# A nanobody against a bacterial cyclase

An arginine on one strand of this bacterial cyclase offers the nanobody a positive charge, several hydrogen-bond donors and a long side chain to lie against. The rest of the site takes in neighbouring strands, a loop and a polar helix.

Target sequence: MPTIFLQHRVADYESWRPAYDEDVERRSAAGLSEIGVFRKTGDENLVLLVWGAENVESFQAMLNSEDLKHKMQEAGVVSEPEIWIGEGL

Starting nanobody: QVQLQESGGGLVQPGGSLRLSCAASGSISKFYVMGWYRQAPGKQRELVAAIFSDGSTTYADSVKGRFTISRDNAKNTVYLQMNSLKPEDTAVYYCTATESGTTDQYWGQGTQVTVSS

Predicted structure:
Amino acid sequence: MPTIFLQHRVADYESWRPAYDEDVERRSAAGLSEIGVFRKTGDENLVLLVWGAENVESFQAMLNSEDLKHKMQEAGVVSEPEIWIGEGL
Amino acid sequence: QVQLQESGGGLVQPGGSLRLSCAASGSISKFYVMGWYRQAPGKQRELVAAIFSDGSTTYADSVKGRFTISRDNAKNTVYLQMNSLKPEDTAVYYCTATESGTTDQYWGQGTQVTVSS
């Protein structure tokens, strides 16, 4: 099962987190399961999201949707995501 | 190092208008996004409006149709036009900007907006 690491900056974690939590159905529909949500020590608005993915294609389709782009903007995401995808060995 | 300076806050009656300005100490063309957050006493800071480098905008539901964000690259300034102001809009308004690439964030000092009879 591929693992997705997605890092982005949010303007304010406390206002972003509820919007992220509310959007769980989109992630579930894309075959994503949450492994973890991390805040960088010393840089509290830099967030790393870690998901298990049933397939990468469904993740990429979700990521490229205009609806998600709008939702992320409304939630206060303020950087382009940096994405790393790999498989456990 | 970029500095952001807000101006245009003040006291206004309900239904009134204010225009906030956020002047940057350097070119704003390097920013992925600039925007406005607000914080009322006893509440969490919340997004009000943002304008992205591709020209797209986003607004909090509570301000849609009343507030308009815009930018003037020649003046290195972002504006927030606030119309039909309500007492619930009372807050300190902060300008923020995030650089492309580095994702360095900048915040202004804040400007007080008070909507009261």

Nothing here is measured: structures and outcomes alike are computed predictions. Residues are numbered sequentially along each chain, not by an antibody scheme.

Initially, the binder's CDR3 meets that arginine, R9, while CDR1 covers the target's V78–E80 loop and CDR2 faces K69 and Q73 on the helix. Each design is built on, and compared with, the template: the best binder so far. Substitutions are always in the binder.

## 1. S56→L + T103→D

The predicted effect of S56→L + T103→D on binding is strongly detrimental. In the template, S56 in CDR2 hydrogen-bonds to target Q73, and T103 in CDR3 hydrogen-bonds to target R9 and packs against R9 and S79. Leucine has no hydroxyl, and aspartate replaces a partly nonpolar group with a charge. No reliable complex emerges, so neither can be singled out.

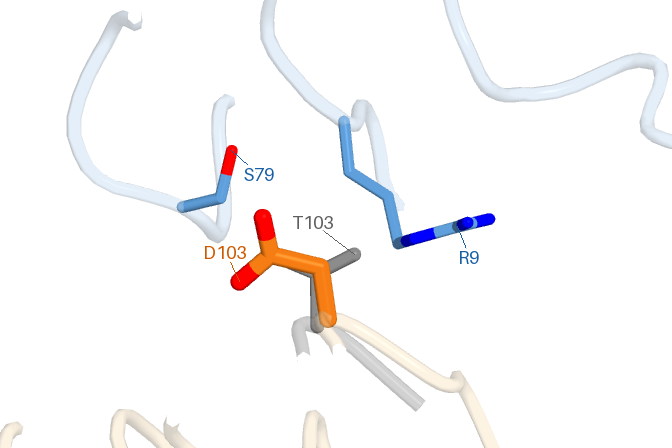
T103→D beside target R9 and S79, with the old side chain gray, the new one orange and target residues blue. Throughout, dashed lines are the polar contacts of just the one model drawn; the description keeps to bonds found in a majority of the models.

## 2. Q105→E

Q105→E, when placed in the template, shifts predicted binding favorably. This CDR3 residue still lies against target R9, but its hydrogen bond becomes a salt bridge, a plausible source of the gain. The binder also repositions: T98 and G101 gain hydrogen bonds to the target's V78 backbone and E80, respectively, while S56 loses its bond to target Q73. E105 is carried forward.

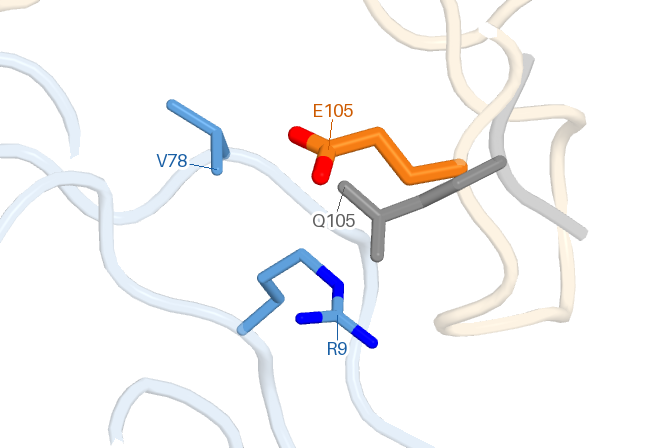
Q105→E with target R9 and V78, the old binder laid onto the new pose.

## 3. Y32→D + T103→V

Provided Y32→D + T103→V are present, the binder's hold is expected to loosen sharply. Y32 in CDR1 covers target V78, S79 and E80; aspartate reaches only E80, setting like charges together. V103 keeps its backbone bonds to target R9 and E82 but loses threonine's hydrogen bond to Q7 and contact with S79. Either change could be costly.

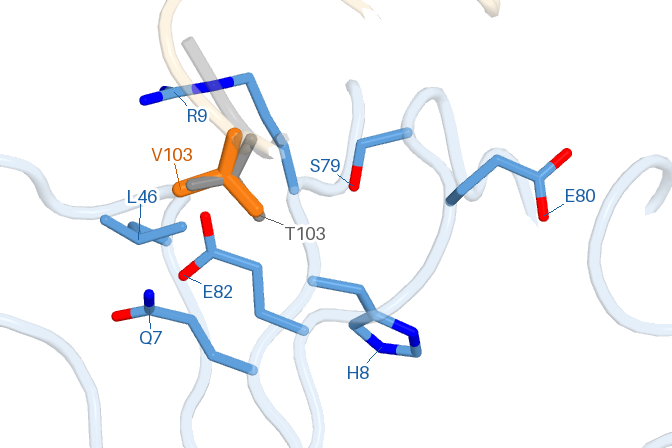
T103→V among target Q7, H8, R9, L46, S79, E80 and E82.

## 4. D54→N + G101→L

This design carries D54→N + G101→L and falls far short of the template in predicted binding. Asparagine removes the charge behind CDR2's salt bridge to target K69. Leucine adds bulk and restricts the CDR3 backbone where glycine bonds to target E80. The binder cannot be placed with confidence, leaving both explanations open.

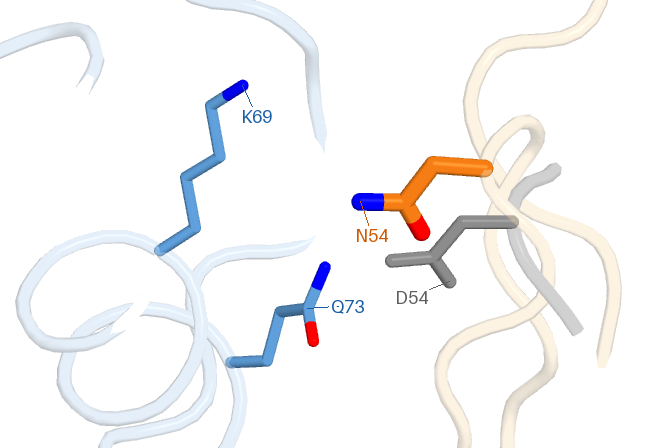
D54→N near target K69 and Q73.

## 5. T98→W + E105→Q

If the binder undergoes T98→W + E105→Q, its complex is predicted to form much less readily. Tryptophan may crowd the spot where T98 in CDR3 hydrogen-bonds to the backbone of target V78, and glutamine gives up the salt bridge to target R9. The new pose is uncertain, although the starting binder docks with Q105, which casts suspicion on the tryptophan.

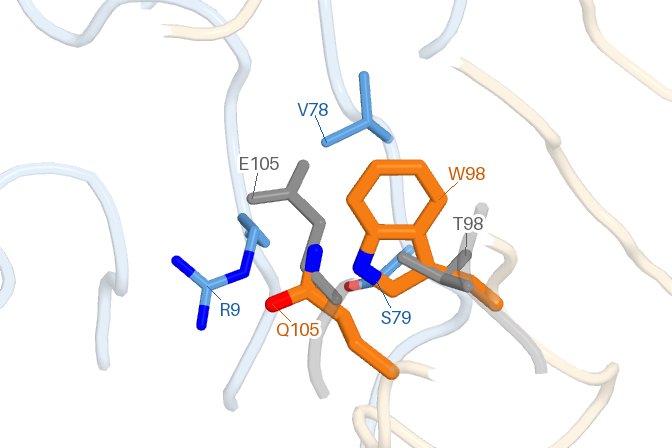
T98→W + E105→Q with target R9, V78 and S79.

## 6. V33→Y + D54→Y

The computed effect of V33→Y + D54→Y on binding is markedly unfavorable. Y33 in CDR1 touches target V78, as valine does, so its bulk finds no new partner. Y54 lies against target K69 and hydrogen-bonds to Q73, but cannot form the salt bridge. That loss may contribute, as may framework Y37 leaving target A11 and E105 approaching the target's acidic D43.

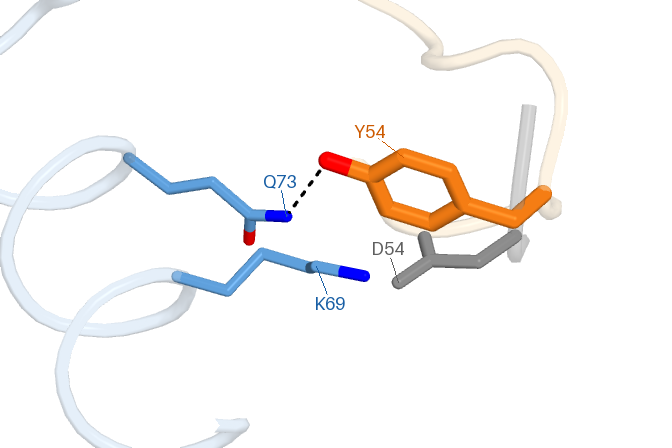
D54→Y beside target K69 and Q73.

## 7. F52→Y + G101→K

Placed in the template, F52→Y + G101→K shift modelled binding unfavorably. Y52 in CDR2 keeps its ring against target Q73 and adds a hydrogen bond to the V77 backbone. K101, despite its complementary charge, only grazes target E80 and E82, and glycine's backbone bond to E80 disappears. That loss may outweigh the new bond, though the pair is not separated.

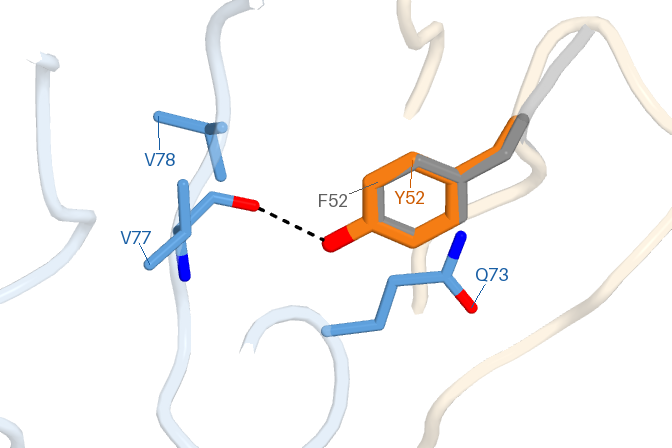
F52→Y with target Q73, V77 and V78.

## 8. S56→Y + T102→G

With S56→Y + T102→G present, the binder's hold is predicted to tighten. Serine hardly reaches target Q73, whereas tyrosine spans H70, Q73 and E74 on the helix and hydrogen-bonds to E74. Neighbouring binder T58 also gains contact with E74. In CDR3, G102 gives up threonine's hydrogen bond to target E82, and T103 loses its backbone bond there. The contacts suggest that tyrosine drives the gain, but both substitutions enter the template together.

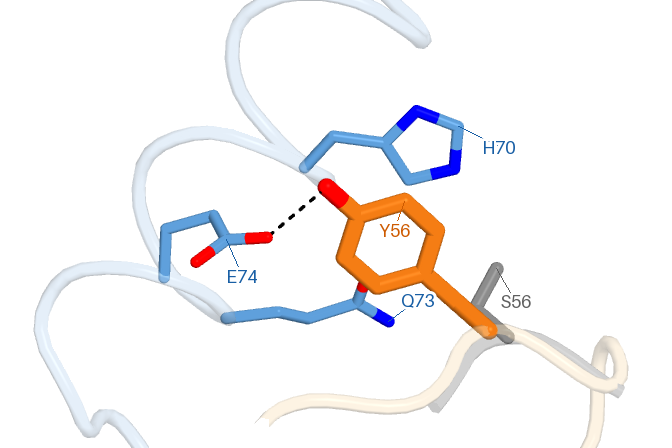
S56→Y against target H70, Q73 and E74.

## 9. V33→I + T58→R

Carrying V33→I + T58→R, the binder underperforms the template by a wide margin in predicted binding. I33 retains the contact with target V78. R58 in CDR2 trades threonine's packing against target Q73 for hydrogen bonds to the Q73 and E74 backbone; it still touches E74 but forms no salt bridge. These modest differences do not explain so large a drop.

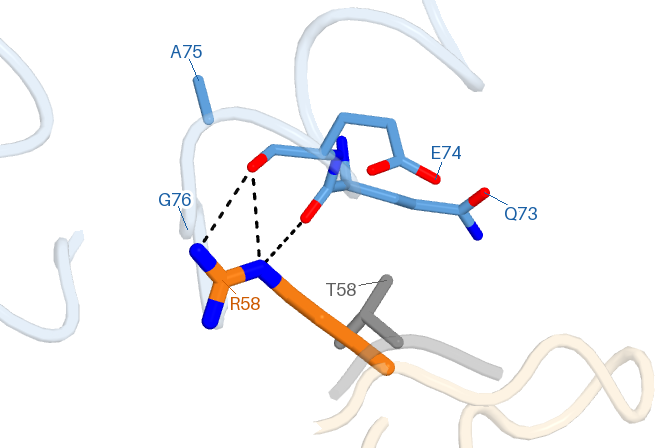
T58→R near target Q73, E74, A75 and G76.

## 10. Y32→W + V33→T

If the binder takes on Y32→W + V33→T, its complex is expected to form more readily. The larger ring of W32 extends CDR1's coverage of target V78–E80 to V77. Threonine, close to valine in shape, stays against target V78 and adds a hydrogen bond to its backbone. Both changes plausibly help, and both are carried forward.

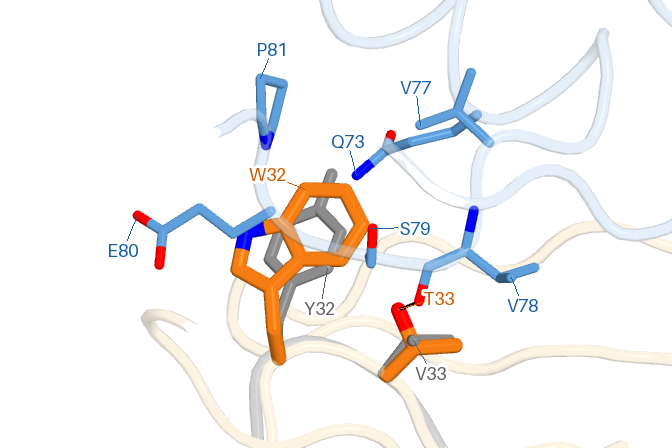
Y32→W + V33→T with target Q73 and V77 through P81.

## 11. Y56→H

The effect of Y56→H on predicted binding is detrimental. Histidine still rests against target H70 and Q73, and hydrogen-bonds to Q73, but loses both the packing and the hydrogen bond with E74. The shorter ring appears unable to span the whole helical patch.

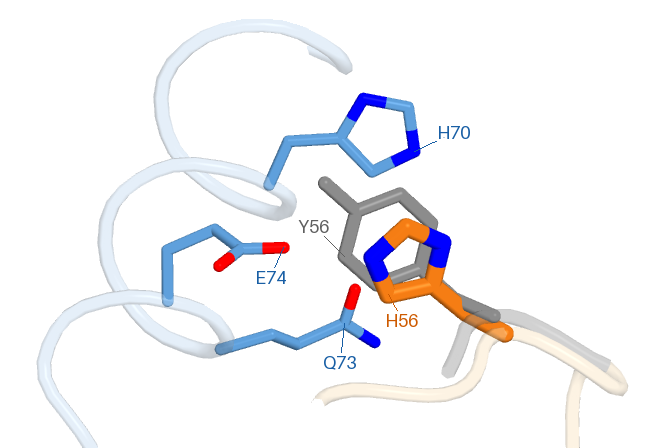
Y56→H beside target H70, Q73 and E74.

## 12. F52→Q + T103→L

Introducing F52→Q + T103→L into the template shifts computed binding steeply downward. Q52 stays against target Q73 and makes hydrogen bonds to Q73 and the K69 backbone. L103 keeps target L46 but loses S79 and the backbone bond to R9. The binder also forfeits T33's bond to target V78 and D54's salt bridge to target K69. New polar contacts along the helix seem not to compensate.

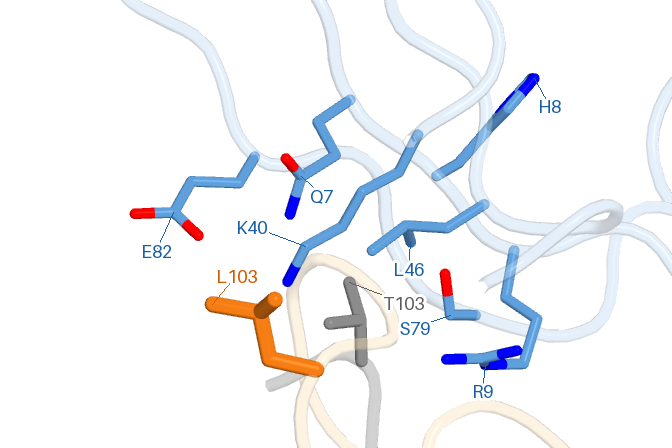
T103→L among target Q7, H8, R9, K40, L46, S79 and E82.

## 13. Y56→Q

Provided Y56→Q is present, the modelled hold on the target loosens greatly. Glutamine touches only target Q73, abandoning H70 and E74, and binder T58 loses E74 too. The drop exceeds that with histidine, suggesting that a flat ring matters here as well as hydrogen bonding.

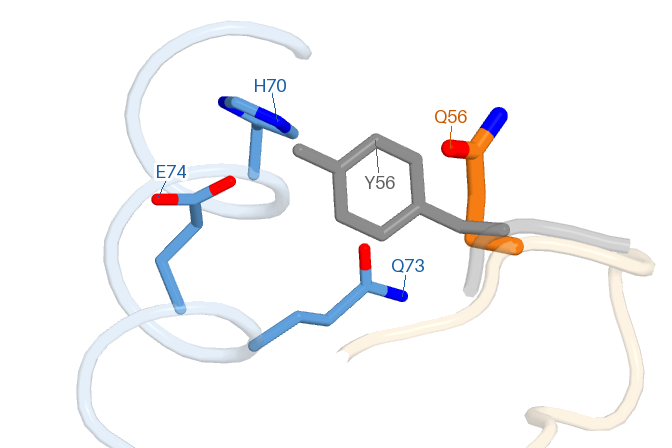
Y56→Q beside target H70, Q73 and E74.

## 14. T33→V + D54→Y

This binder, with T33→V + D54→Y, is predicted to bind far less well than the template. Valine lacks the hydroxyl that bonds to the backbone of target V78, and tyrosine lacks the charge that pairs with target K69. No dependable pose results. Earlier templates dock with V33, so position 54 is the likelier cause.

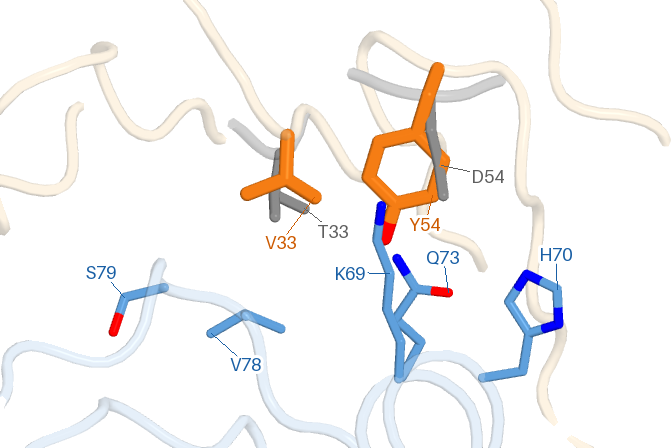
D54→Y + T33→V with target K69, H70, Q73, V78 and S79, the variant laid onto the earlier design's pose.

## 15. D54→Q

If the binder undergoes D54→Q, its complex is predicted to form far less readily. D54 sits near the target's like-charged E66 while forming its salt bridge with K69. Neutral glutamine would remove both interactions, and the docking becomes unreliable. This single substitution isolates position 54 and suggests that the attraction outweighs the repulsion, consistent with the asparagine and tyrosine designs.

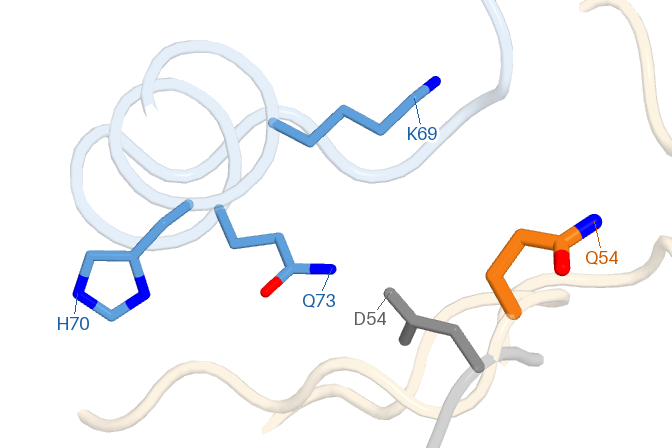
D54→Q near target K69, H70 and Q73.

## 16. Y56→T

The modelled effect of Y56→T on binding is severely detrimental. Threonine has a hydroxyl but apparently too little reach: it touches target Q73 and misses H70 and E74. As with glutamine, binder T58 also loses target E74.

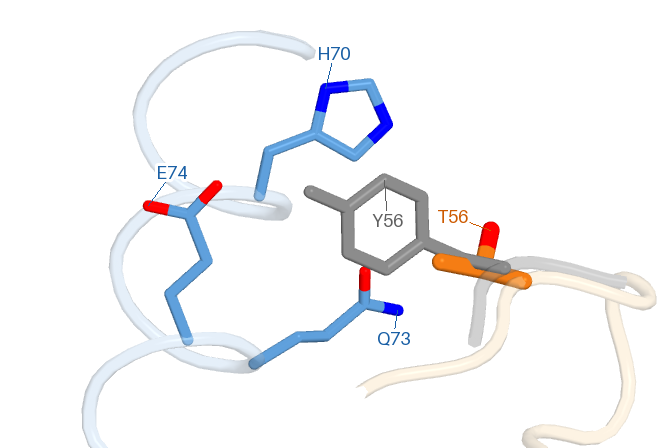
Y56→T beside target H70, Q73 and E74.

## The resulting binder

Design 10 is the best overall, carrying Y32→W + V33→T + S56→Y + T102→G + Q105→E. Its predicted binding is far better than the starting nanobody's, and its interface is modelled with confidence.

Final sequence: QVQLQESGGGLVQPGGSLRLSCAASGSISKFWTMGWYRQAPGKQRELVAAIFSDGYTTYADSVKGRFTISRDNAKNTVYLQMNSLKPEDTAVYYCTATESGGTDEYWGQGTQVTVSS

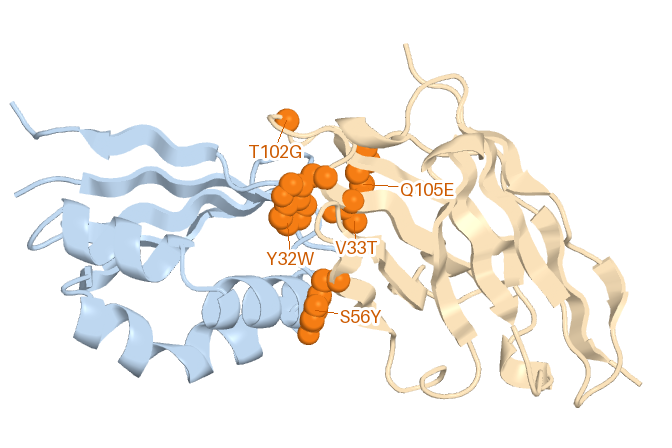
The whole final complex, with the target pale blue, the binder pale orange and side chains that differ from the start as orange spheres.

## What the target wants

On the target's helix, the predictions favor aspartate at binder position 54, opposite K69, and tyrosine at 56, across H70, Q73 and E74. These are the best-supported preferences, since single substitutions at either position weaken predicted binding. Binder F52 and T58 complete the packing against Q73.

Along the target's V77–E80 loop, they favor a broad aromatic at binder position 32 and small residues that hydrogen-bond: threonines at 33 and 98 for the V78 backbone, and glycine at 101 for E80. Beside target R9, they favor T103, with its backbone bond, and glutamate at 105, although the final model shows E105 packing there without the earlier salt bridge. Framework Y37 and L47 cover target A11.

The clearest things to avoid are neutralizing binder position 54 and shrinking 56. Paired substitutions also caution against an acid at 32, bulk at 33, 58, 98 or 101, and replacing F52 or T103. Extra hydrogen bonds alone do not ensure better predicted binding: several designs gain them while losing established contacts, and fare worse.